# Designing a minibinder against a DUF3558 protein from Nocardia abscessus

The target is a DUF3558 domain-containing protein from Nocardia abscessus, and the sequence used here may represent just one domain of it.

Target sequence: MLPLQFPFHPPRPPGAHESGGSPATTTTQAAAGTSAALFDPCTGIPENALTSAGLDPASKQVGVGGVKQPGWEICGWKGADFTLGVFSNTSSVAEFERKPGNVDFQDVTIAGRPGRQFRVDDAAKDQMCDVLFPARQGLLQLTLVNKTAGQNPCDRLSSVGEAIVPALPK

The site is a face of beta strands bordered by loops and a bit of helix. Our binder has 72 residues and presents three helices to it. All structures and binding effects described here come from computation, and none has been measured in a laboratory.

Starting binder: MKKKLDKFDKEFLVQMIRHLWLQIKPNPDKEHDKALKEYYKYLKEFNPDDFDPDTRKNYKKVKREIKEYLKK

Backbone model:
């Protein structure tokens, strides 16, 4: 799971000083603050990117079920027969790779941006695909869930990502 | 407010809750507890017979695991 495996925190701001990216195993030192704010996908992705991806901007869900989660900025939207979730947090690709239920990792490129695709090994594996993009302020994740069978969720995520990924911060 | 979550909306919410739970379990920070209680309220209100079989399995598992965590 998120690095909260260990000390069980998502890398929530151990203070505004924890800069992302660096190996800040510094437990005692307030990390130097760069931008501590996570990208907010609910405000940072323009409507024309959403409609180009086949998503309905009016379906926006802030957080999960309207509930904010500390240490995460989350938004979701529906298309006609799929959904997209966008998660922004301070974790790392390596932390995701260490979770036993995250499988089938592979490198992908979407809209010219390198990402790390994976699947979740559970009952919905065939409907769902995830991709991770390291970013300056943390980690950005797209999760696509198909409503019905018939289309490969990772192929669809790649197509949807052509419109969405350019709106993501570096 | 009137109507609200249809079958697709409920399945979407189950998948988002499950996805987040997979990332923060088994020992989320205490600050997650408030959000997890709200997720559990949603999960309690859903009828699993309305879900596709795979979503139903995931719903039952995530609901049980969050409930067990919150009992602590």
């Amino acid at each position: 799971m998120l690095p909260l495996q260990f000390p069980f925190h998502p890398p929530r701001p151990p203070g505004a000083h924890e800069s992302g990216g660096s190996p800040a195993t510094t437990t005692t030192q307030a990390a130097a603050g760069t931008s501590a704010a996570l990208f907010d996908p609910c405000t940072g992705i323009p409507e024309n990117a959403l409609t180009s991806a086949g998503l309905d901007p009016a379906s926006k869900q802030v957080g999960v079920g309207g509930v904010k989660q500390p240490g995460w900025e989350i938004c979701g939207w529906k298309g006609a027969d799929f959904t997209l979730g966008v998660f922004s947090n301070t974790s790392s690709v390596a932390e995701f790779e260490r979770k036993p239920g995250n499988v089938d990792f592979q490198d992908v490129t979407i809209a010219g941006r390198p990402g790390r695709q994976f699947r979740v090994d559970d009952a919905a594996k065939d409907q769902m695909c995830d991709v991770l993009f390291p970013a300056r302020q943390g980690l950005l994740q797209l999760t696509l869930v198909n409503k019905t069978a018939g289309q490969n969720p990772c192929d669809r995520l790649s197509s949807v990502g052509e419109a969405i990924v350019p709106a993501l911060p570096k | 407010m009137k109507k609200k979550l249809d079958k697709f909306d409920k399945e979407f919410l189950v998948q988002m809750i499950r996805h987040l739970w997979l990332q923060i379990k088994p020992n989320p920070d205490k600050e997650h507890d408030k959000a997890l209680k709200e997720y559990y309220k949603y999960l309690k209100e859903f009828n699993p017979d309305d879900f596709d079989p795979d979503t139903r399995k995931n719903y039952k598992k995530v609901k049980r695991e969050i409930k067990e965590y919150l009992k602590k």

Binder helix 1 lies across the target's strands, including T83 and F87. Helix 2 meets the target loop around V67, and helix 3 sits beside target A123. Each mutant is made from the running best and compared with it.

## 1. What happens with F to H at position 8, M to Q at 16 and E to Q at 38?

Result: The mutant comes out behind in the prediction. Binder F8 rests against target K78, D81, F82, T83 and K147, whereas H8 keeps only K147, with a hydrogen bond. Q16 retains target V64 but loses methionine's contacts with G85 and F87, and Q38 still touches target V67. Reduced nonpolar packing is a likely cause. The start remains the running best.

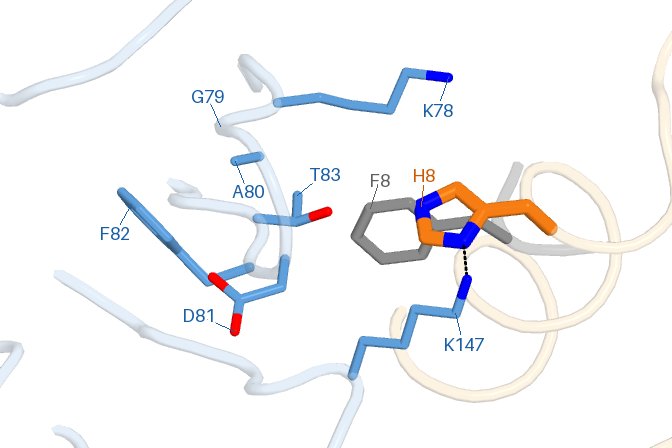
F to H at position 8 near target K78, T83 and K147, with the old side chain gray, the new one orange and target residues blue. These views use one predicted model apiece and draw its polar contacts as dashes; the text counts only contacts that most of the models share.

## 2. How about Y to F at position 42, D to E at 52 and D to W at 54?

Result: This is a better predicted binder, and all three changes carry forward. D54 touches only target A123, while the broad ring of W54 also covers A124, Q127 and V145. F42 gives up a hydrogen bond to the target's G65 backbone but adds contact with V67. E52 loses the salt bridge to target K147. The extra packing may outweigh the lost polar bonds, though no single change can take the credit.

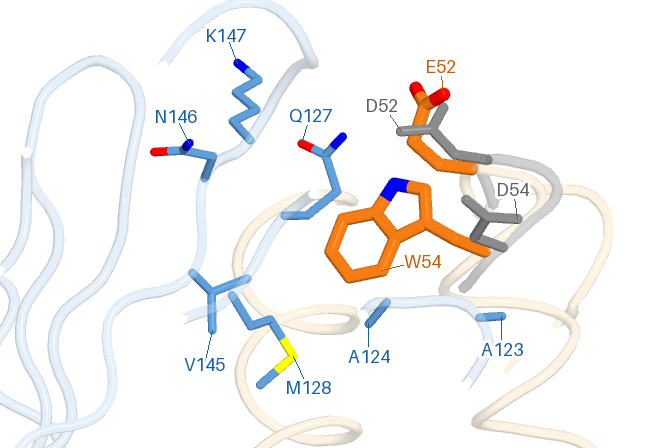
D to W at position 54 and D to E at 52, with target A123, Q127, V145 and K147.

## 3. What follows from R to T at position 18, E to D at 38 and Y to W at 39?

Result: The calculation strongly disfavors this mutant. Short, uncharged T18 loses arginine's salt bridge to target D122 and its contact with M128. W39 still lies against the target loop, but hydrogen-bonds to the V64 backbone instead of Q69. D38 keeps target V67. The missing arginine is a plausible contributor.

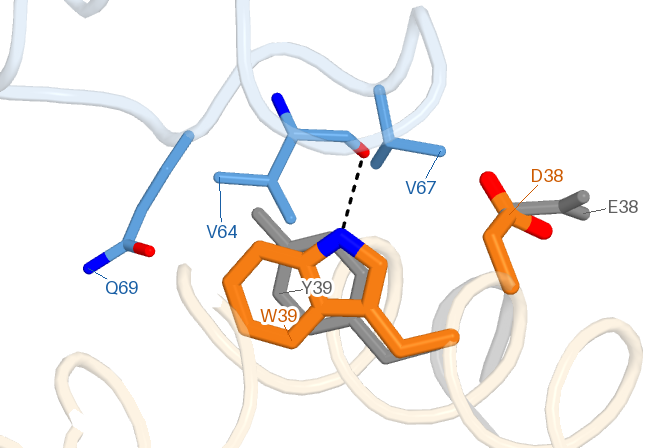
Y to W at position 39 and E to D at 38, with target V64, V67 and Q69.

## 4. What about M to Q at position 16, Q to N at 23 and P to A at 28?

Result: These changes are expected to hurt. Q16 again fails to reach target F87, suggesting that a polar amide suits this greasy spot poorly. The shorter N23 keeps target F96 and hydrogen-bonds to K99, but loses W72. Binder position 28, in a loop, has no lasting contact before or after.

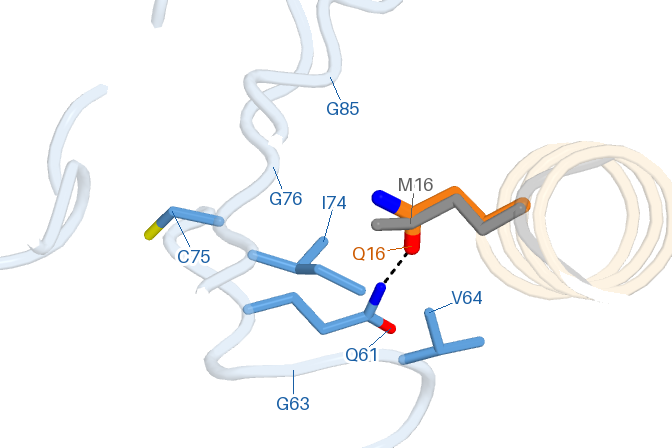
M to Q at position 16, with target V64, I74 and G85.

## 5. What comes of F to E at position 12, L to Y at 20 and A to K at 35?

Result: The mutant falls far behind in the prediction, and its placement on the target is too uncertain to read contacts from. In the running best, F12 lies on target G76, W77 and T83, L20 sits against Q69, W72 and I74, and A35 grazes the V67 loop. Burying a charge or crowding these spaces could be responsible.

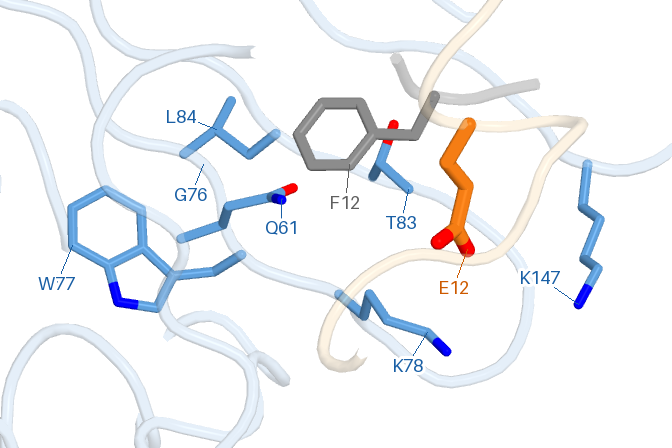
F to E at position 12, with target G76, W77 and T83.

## 6. What does A to N at position 35 do alone?

Result: It is computed to be unfavorable. Where alanine only brushes the loop, N35 presses against target V67 and Q69 and hydrogen-bonds to Q69 and the K68 backbone. Elsewhere, binder H19 loses its hydrogen bond to target D130, and binder K25 its backbone bond to K99. The local contacts do not explain the outcome: new hydrogen bonds are no guarantee of a predicted gain.

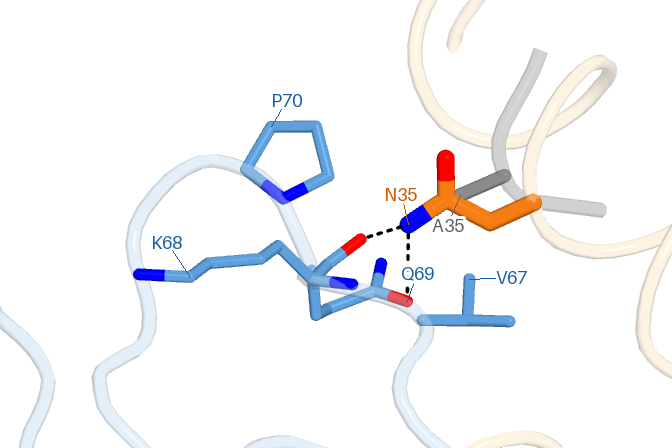
A to N at position 35, with target V67, K68 and Q69.

## 7. What if we combine M to I at position 16, A to N at 35 and F to N at 42?

Result: The combination is a poorer predicted binder. I16 preserves the contacts with target V64 and F87, and N35 again bonds to the K68 backbone. N42 hardly reaches target V67, where phenylalanine covered both G65 and V67. Losing the ring may matter, but N35 is already disfavored alone.

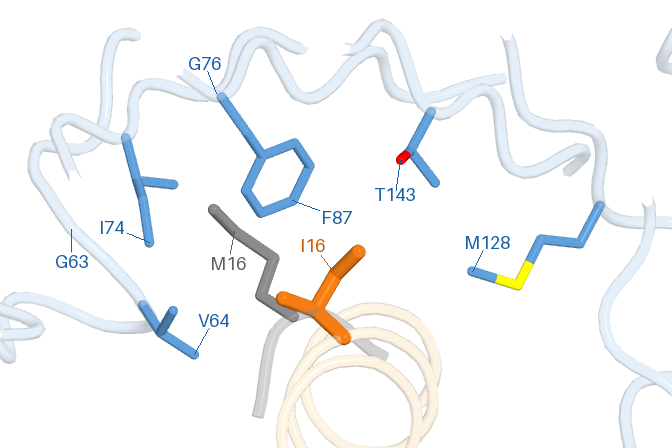
M to I at position 16, with target V64, I74 and F87.

## 8. How do Q to Y at position 15, Q to A at 23 and W to E at 54 fare?

Result: Together they come out behind in the prediction. Y15 extends from target V145 to A124 and M128. However, A23 keeps only target W72, losing F96 and K99, and E54 retreats to A123. Removing two large side chains may cost more than the tyrosine adds.

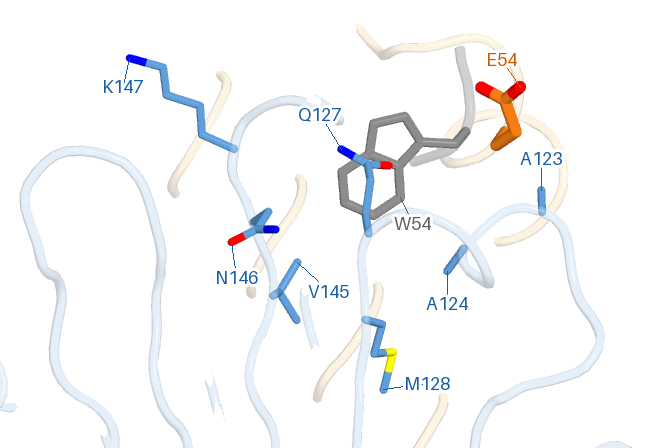
W to E at position 54, with target A123, A124, Q127 and V145.

## 9. What happens with D to E at position 9, E to A at 38 and Y to V at 39?

Result: The set is computed to be strongly unfavorable, and the binder shifts on the target. E9 loses aspartate's salt bridge to target K78, although binder D6 picks one up. A38 still touches target V67. V39 only skims target V64 and Q69, probably because valine is too short to replace tyrosine's packing and hydrogen bond.

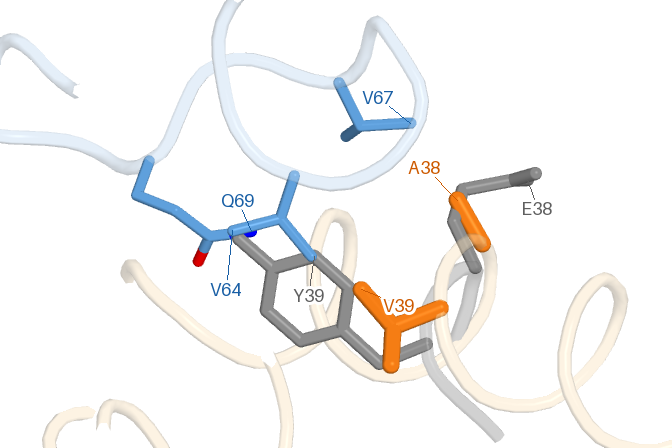
Y to V at position 39 and E to A at 38, with target V64, V67 and Q69.

## 10. How about F to W at position 8, L to F at 13 and Y to L at 39?

Result: The calculation disfavors this mutant. W8 touches the same target residues as F8, while F13 moves from target V64 to G65. L39 keeps target V64 and V67 but has no hydroxyl to bond with Q69. These changes stay hydrophobic, which suggests that shape and that polar bond also matter.

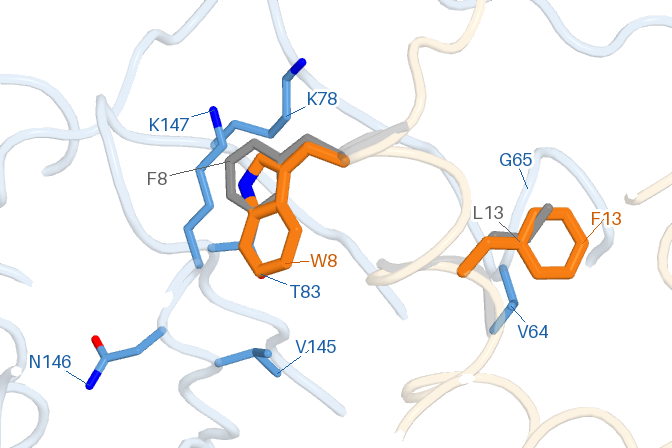
F to W at position 8 and L to F at 13, with target V64, G65, K78 and K147.

## 11. What does F to Y at position 8 do alone?

Result: The change is expected to hurt. Y8 keeps target K147 but loses K78, F82 and T83. The added hydroxyl may prevent the ring from settling where phenylalanine does in this pose.

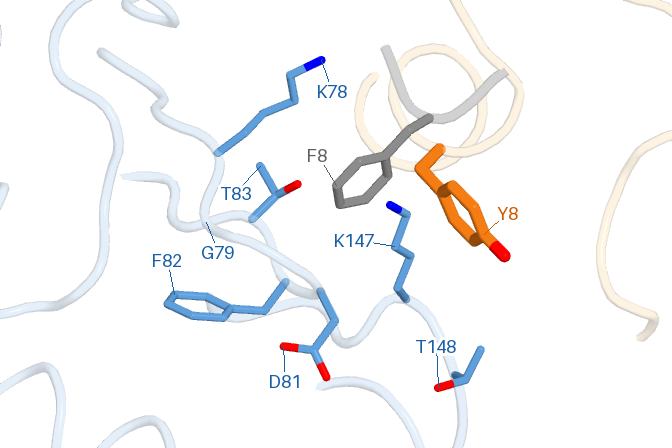
F to Y at position 8, with target K78, F82, T83 and K147.

## 12. What follows from F to I at position 8, L to Y at 13 and F to Y at 42?

Result: This is a poorer predicted binder. I8 just grazes target K78, giving up the ring's wider coverage. Y13 leaves target V64 for Q61 and G65, and Y42 keeps G65 but loses V67. Each change sheds nonpolar contact, so any could contribute.

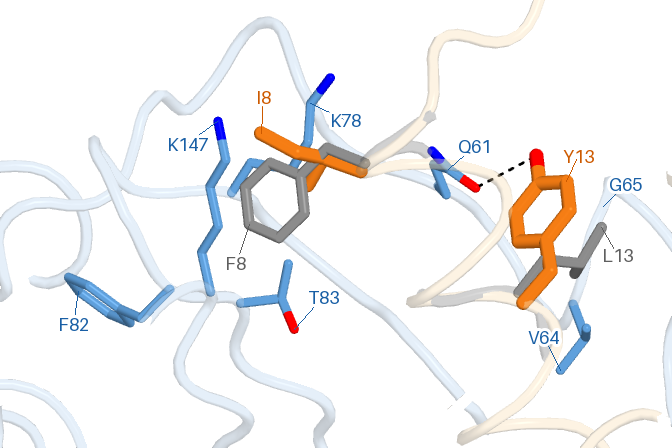
F to I at position 8 and L to Y at 13, with target Q61, V64, G65 and K78.

## 13. What about F to T at position 8, F to I at 12 and I to Q at 17?

Result: The mutant lands far behind in the prediction, with no reliable binding arrangement. It removes two rings from the target's strands around T83 and puts a polar residue where I17 touched target V64. That may leave helix 1 too little nonpolar surface to anchor it.

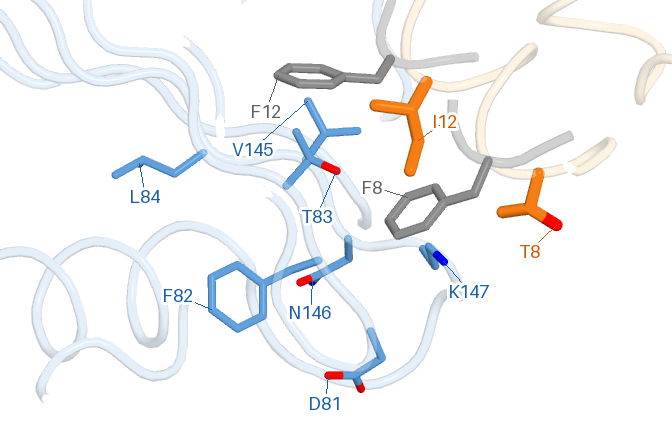
F to I at position 12 and F to T at 8, with target F82, T83, V145 and K147.

## 14. What does N to A at position 58 do alone?

Result: The calculation favors it, and A58 joins the running best. N58 only brushes target D122, A123 and A124, and alanine makes no lasting contact. Nearby, binder W54 trades target A123 and V145 for T148 and A149. Alanine may stabilize helix 3 or remove an awkward polar group, but the contacts do not settle the reason.

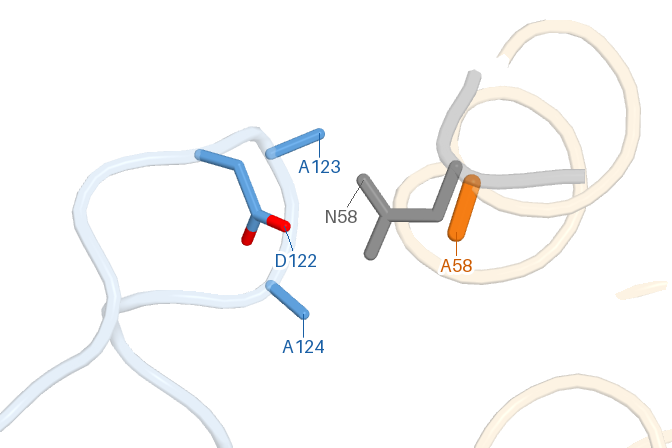
N to A at position 58, with target D122, A123 and A124.

## 15. What does L to Y at position 13 do alone?

Result: It is expected to hurt badly. Y13 hydrogen-bonds to target Q61 and touches G65, but abandons V64. Both aromatic residues tried here lose that valine, suggesting that the smaller leucine fits against it better.

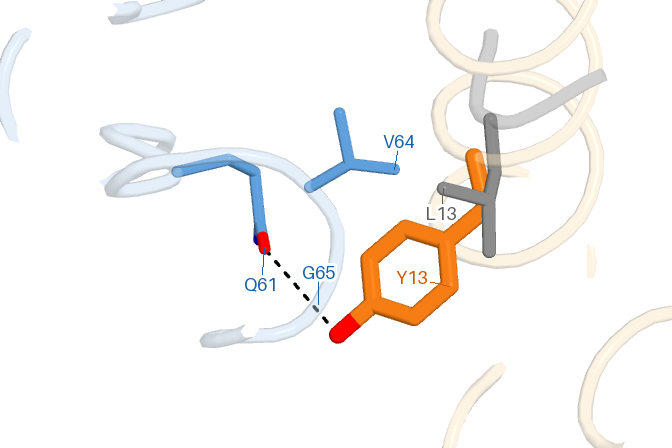
L to Y at position 13, with target Q61, V64 and G65.

## 16. What does D to E at position 9 do alone?

Result: Glutamate comes out behind in the prediction. It keeps the salt bridge to target K78 and also leans on that lysine, while binder F12 loses its own K78 contact. The longer side chain may disturb its neighbor, so matching the charge appears insufficient.

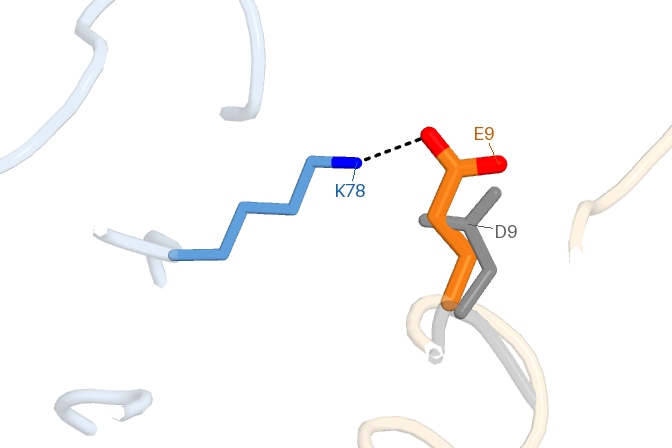
D to E at position 9, with target K78.

## 17. What comes of F to H at position 8, Q to Y at 15 and Q to M at 23?

Result: This is a much better predicted binder, and all three changes enter the running best. The pose shifts. H8 leaves target K78, lies against F82, T83, V145 and K147, and hydrogen-bonds to T83. Y15 trades glutamine's V145 contact for target V120, D122, A123, Q127 and M128, bonding to Q127 and the D122 backbone. M23 gives up hydrogen bonds to target K99 and Q141, but its flexible, nonpolar chain nestles among W72, E95, F96 and K99.

H8 and Y15 each appeared in a disfavored mutant earlier, so their value may depend on their companions and this pose.

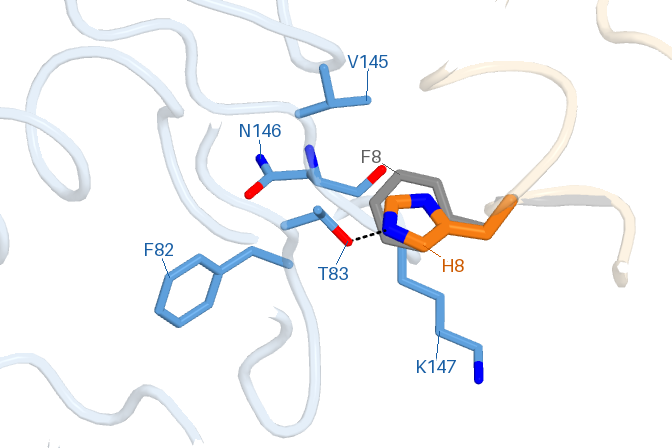
F to H at position 8, with the old binder laid onto the new pose beside target F82, T83, V145 and K147.

## 18. How do H to S at position 19, K to P at 30 and W to A at 54 fare?

Result: They are computed to be strongly unfavorable, and the pose shifts again. H19 touches target F87, F118, D130 and T143 and hydrogen-bonds to D130, whereas little S19 keeps only F87. A54 retains target A124 but loses D122 and A123. Position 30 makes no lasting contact either way, though proline could perturb helix 2. Stripping out two rings probably leaves gaps in the interface.

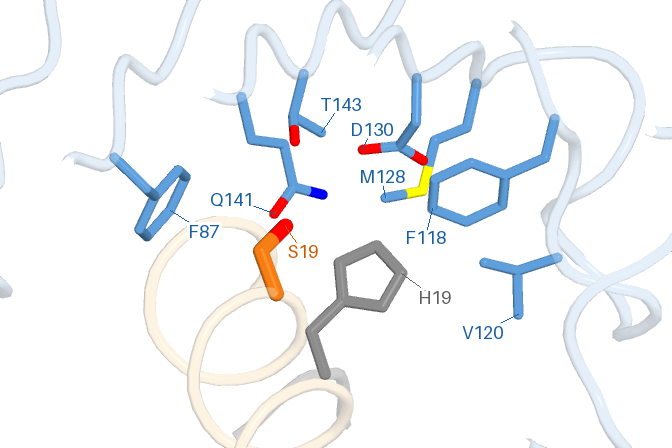
H to S at position 19, with target F87, F118, D130 and T143.

## What this target wants from a binder

The best design overall is mutant 17, which carries H8, Y15, M23, F42, E52, W54 and A58. It comes out far ahead of the start in the prediction, with a confidently modelled interface.

Final binder: MKKKLDKHDKEFLVYMIRHLWLMIKPNPDKEHDKALKEYYKFLKEFNPDDFEPWTRKAYKKVKREIKEYLKK

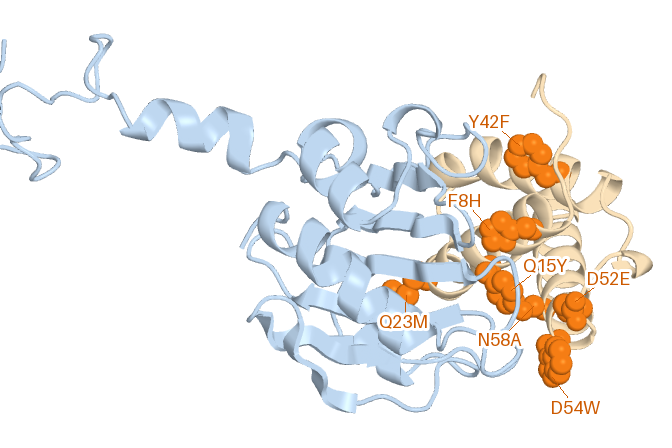
The final complex, with the target pale blue, the binder pale orange and side chains that differ from the start shown as orange spheres.

The predictions favor a helix 1 with nonpolar side chains along the target's strands and V64: F12, L13, M16 and L20, with M23 beside target W72 and F96. They also favor rings that both pack and hydrogen-bond, namely H8 at target T83, Y15 at Q127 and H19 at D130. Binder D9 and R18 supply opposite charges for target K78 and D122.

On the flanks, the favored design places aromatic Y39 and F42 against the target's V64 to Q69 loop, and bulky W54 with small A58 by the D122 to A124 loop. Many of these preferences come from combined changes, so their individual weights are uncertain.

The predictions argue against shrinking the binder's interface rings or putting polar residues at positions 12 and 16. Tested alone, tyrosine at 8 or 13, glutamate at 9 and asparagine at 35 are all disfavored, even though the last three form a hydrogen bond or salt bridge with the target.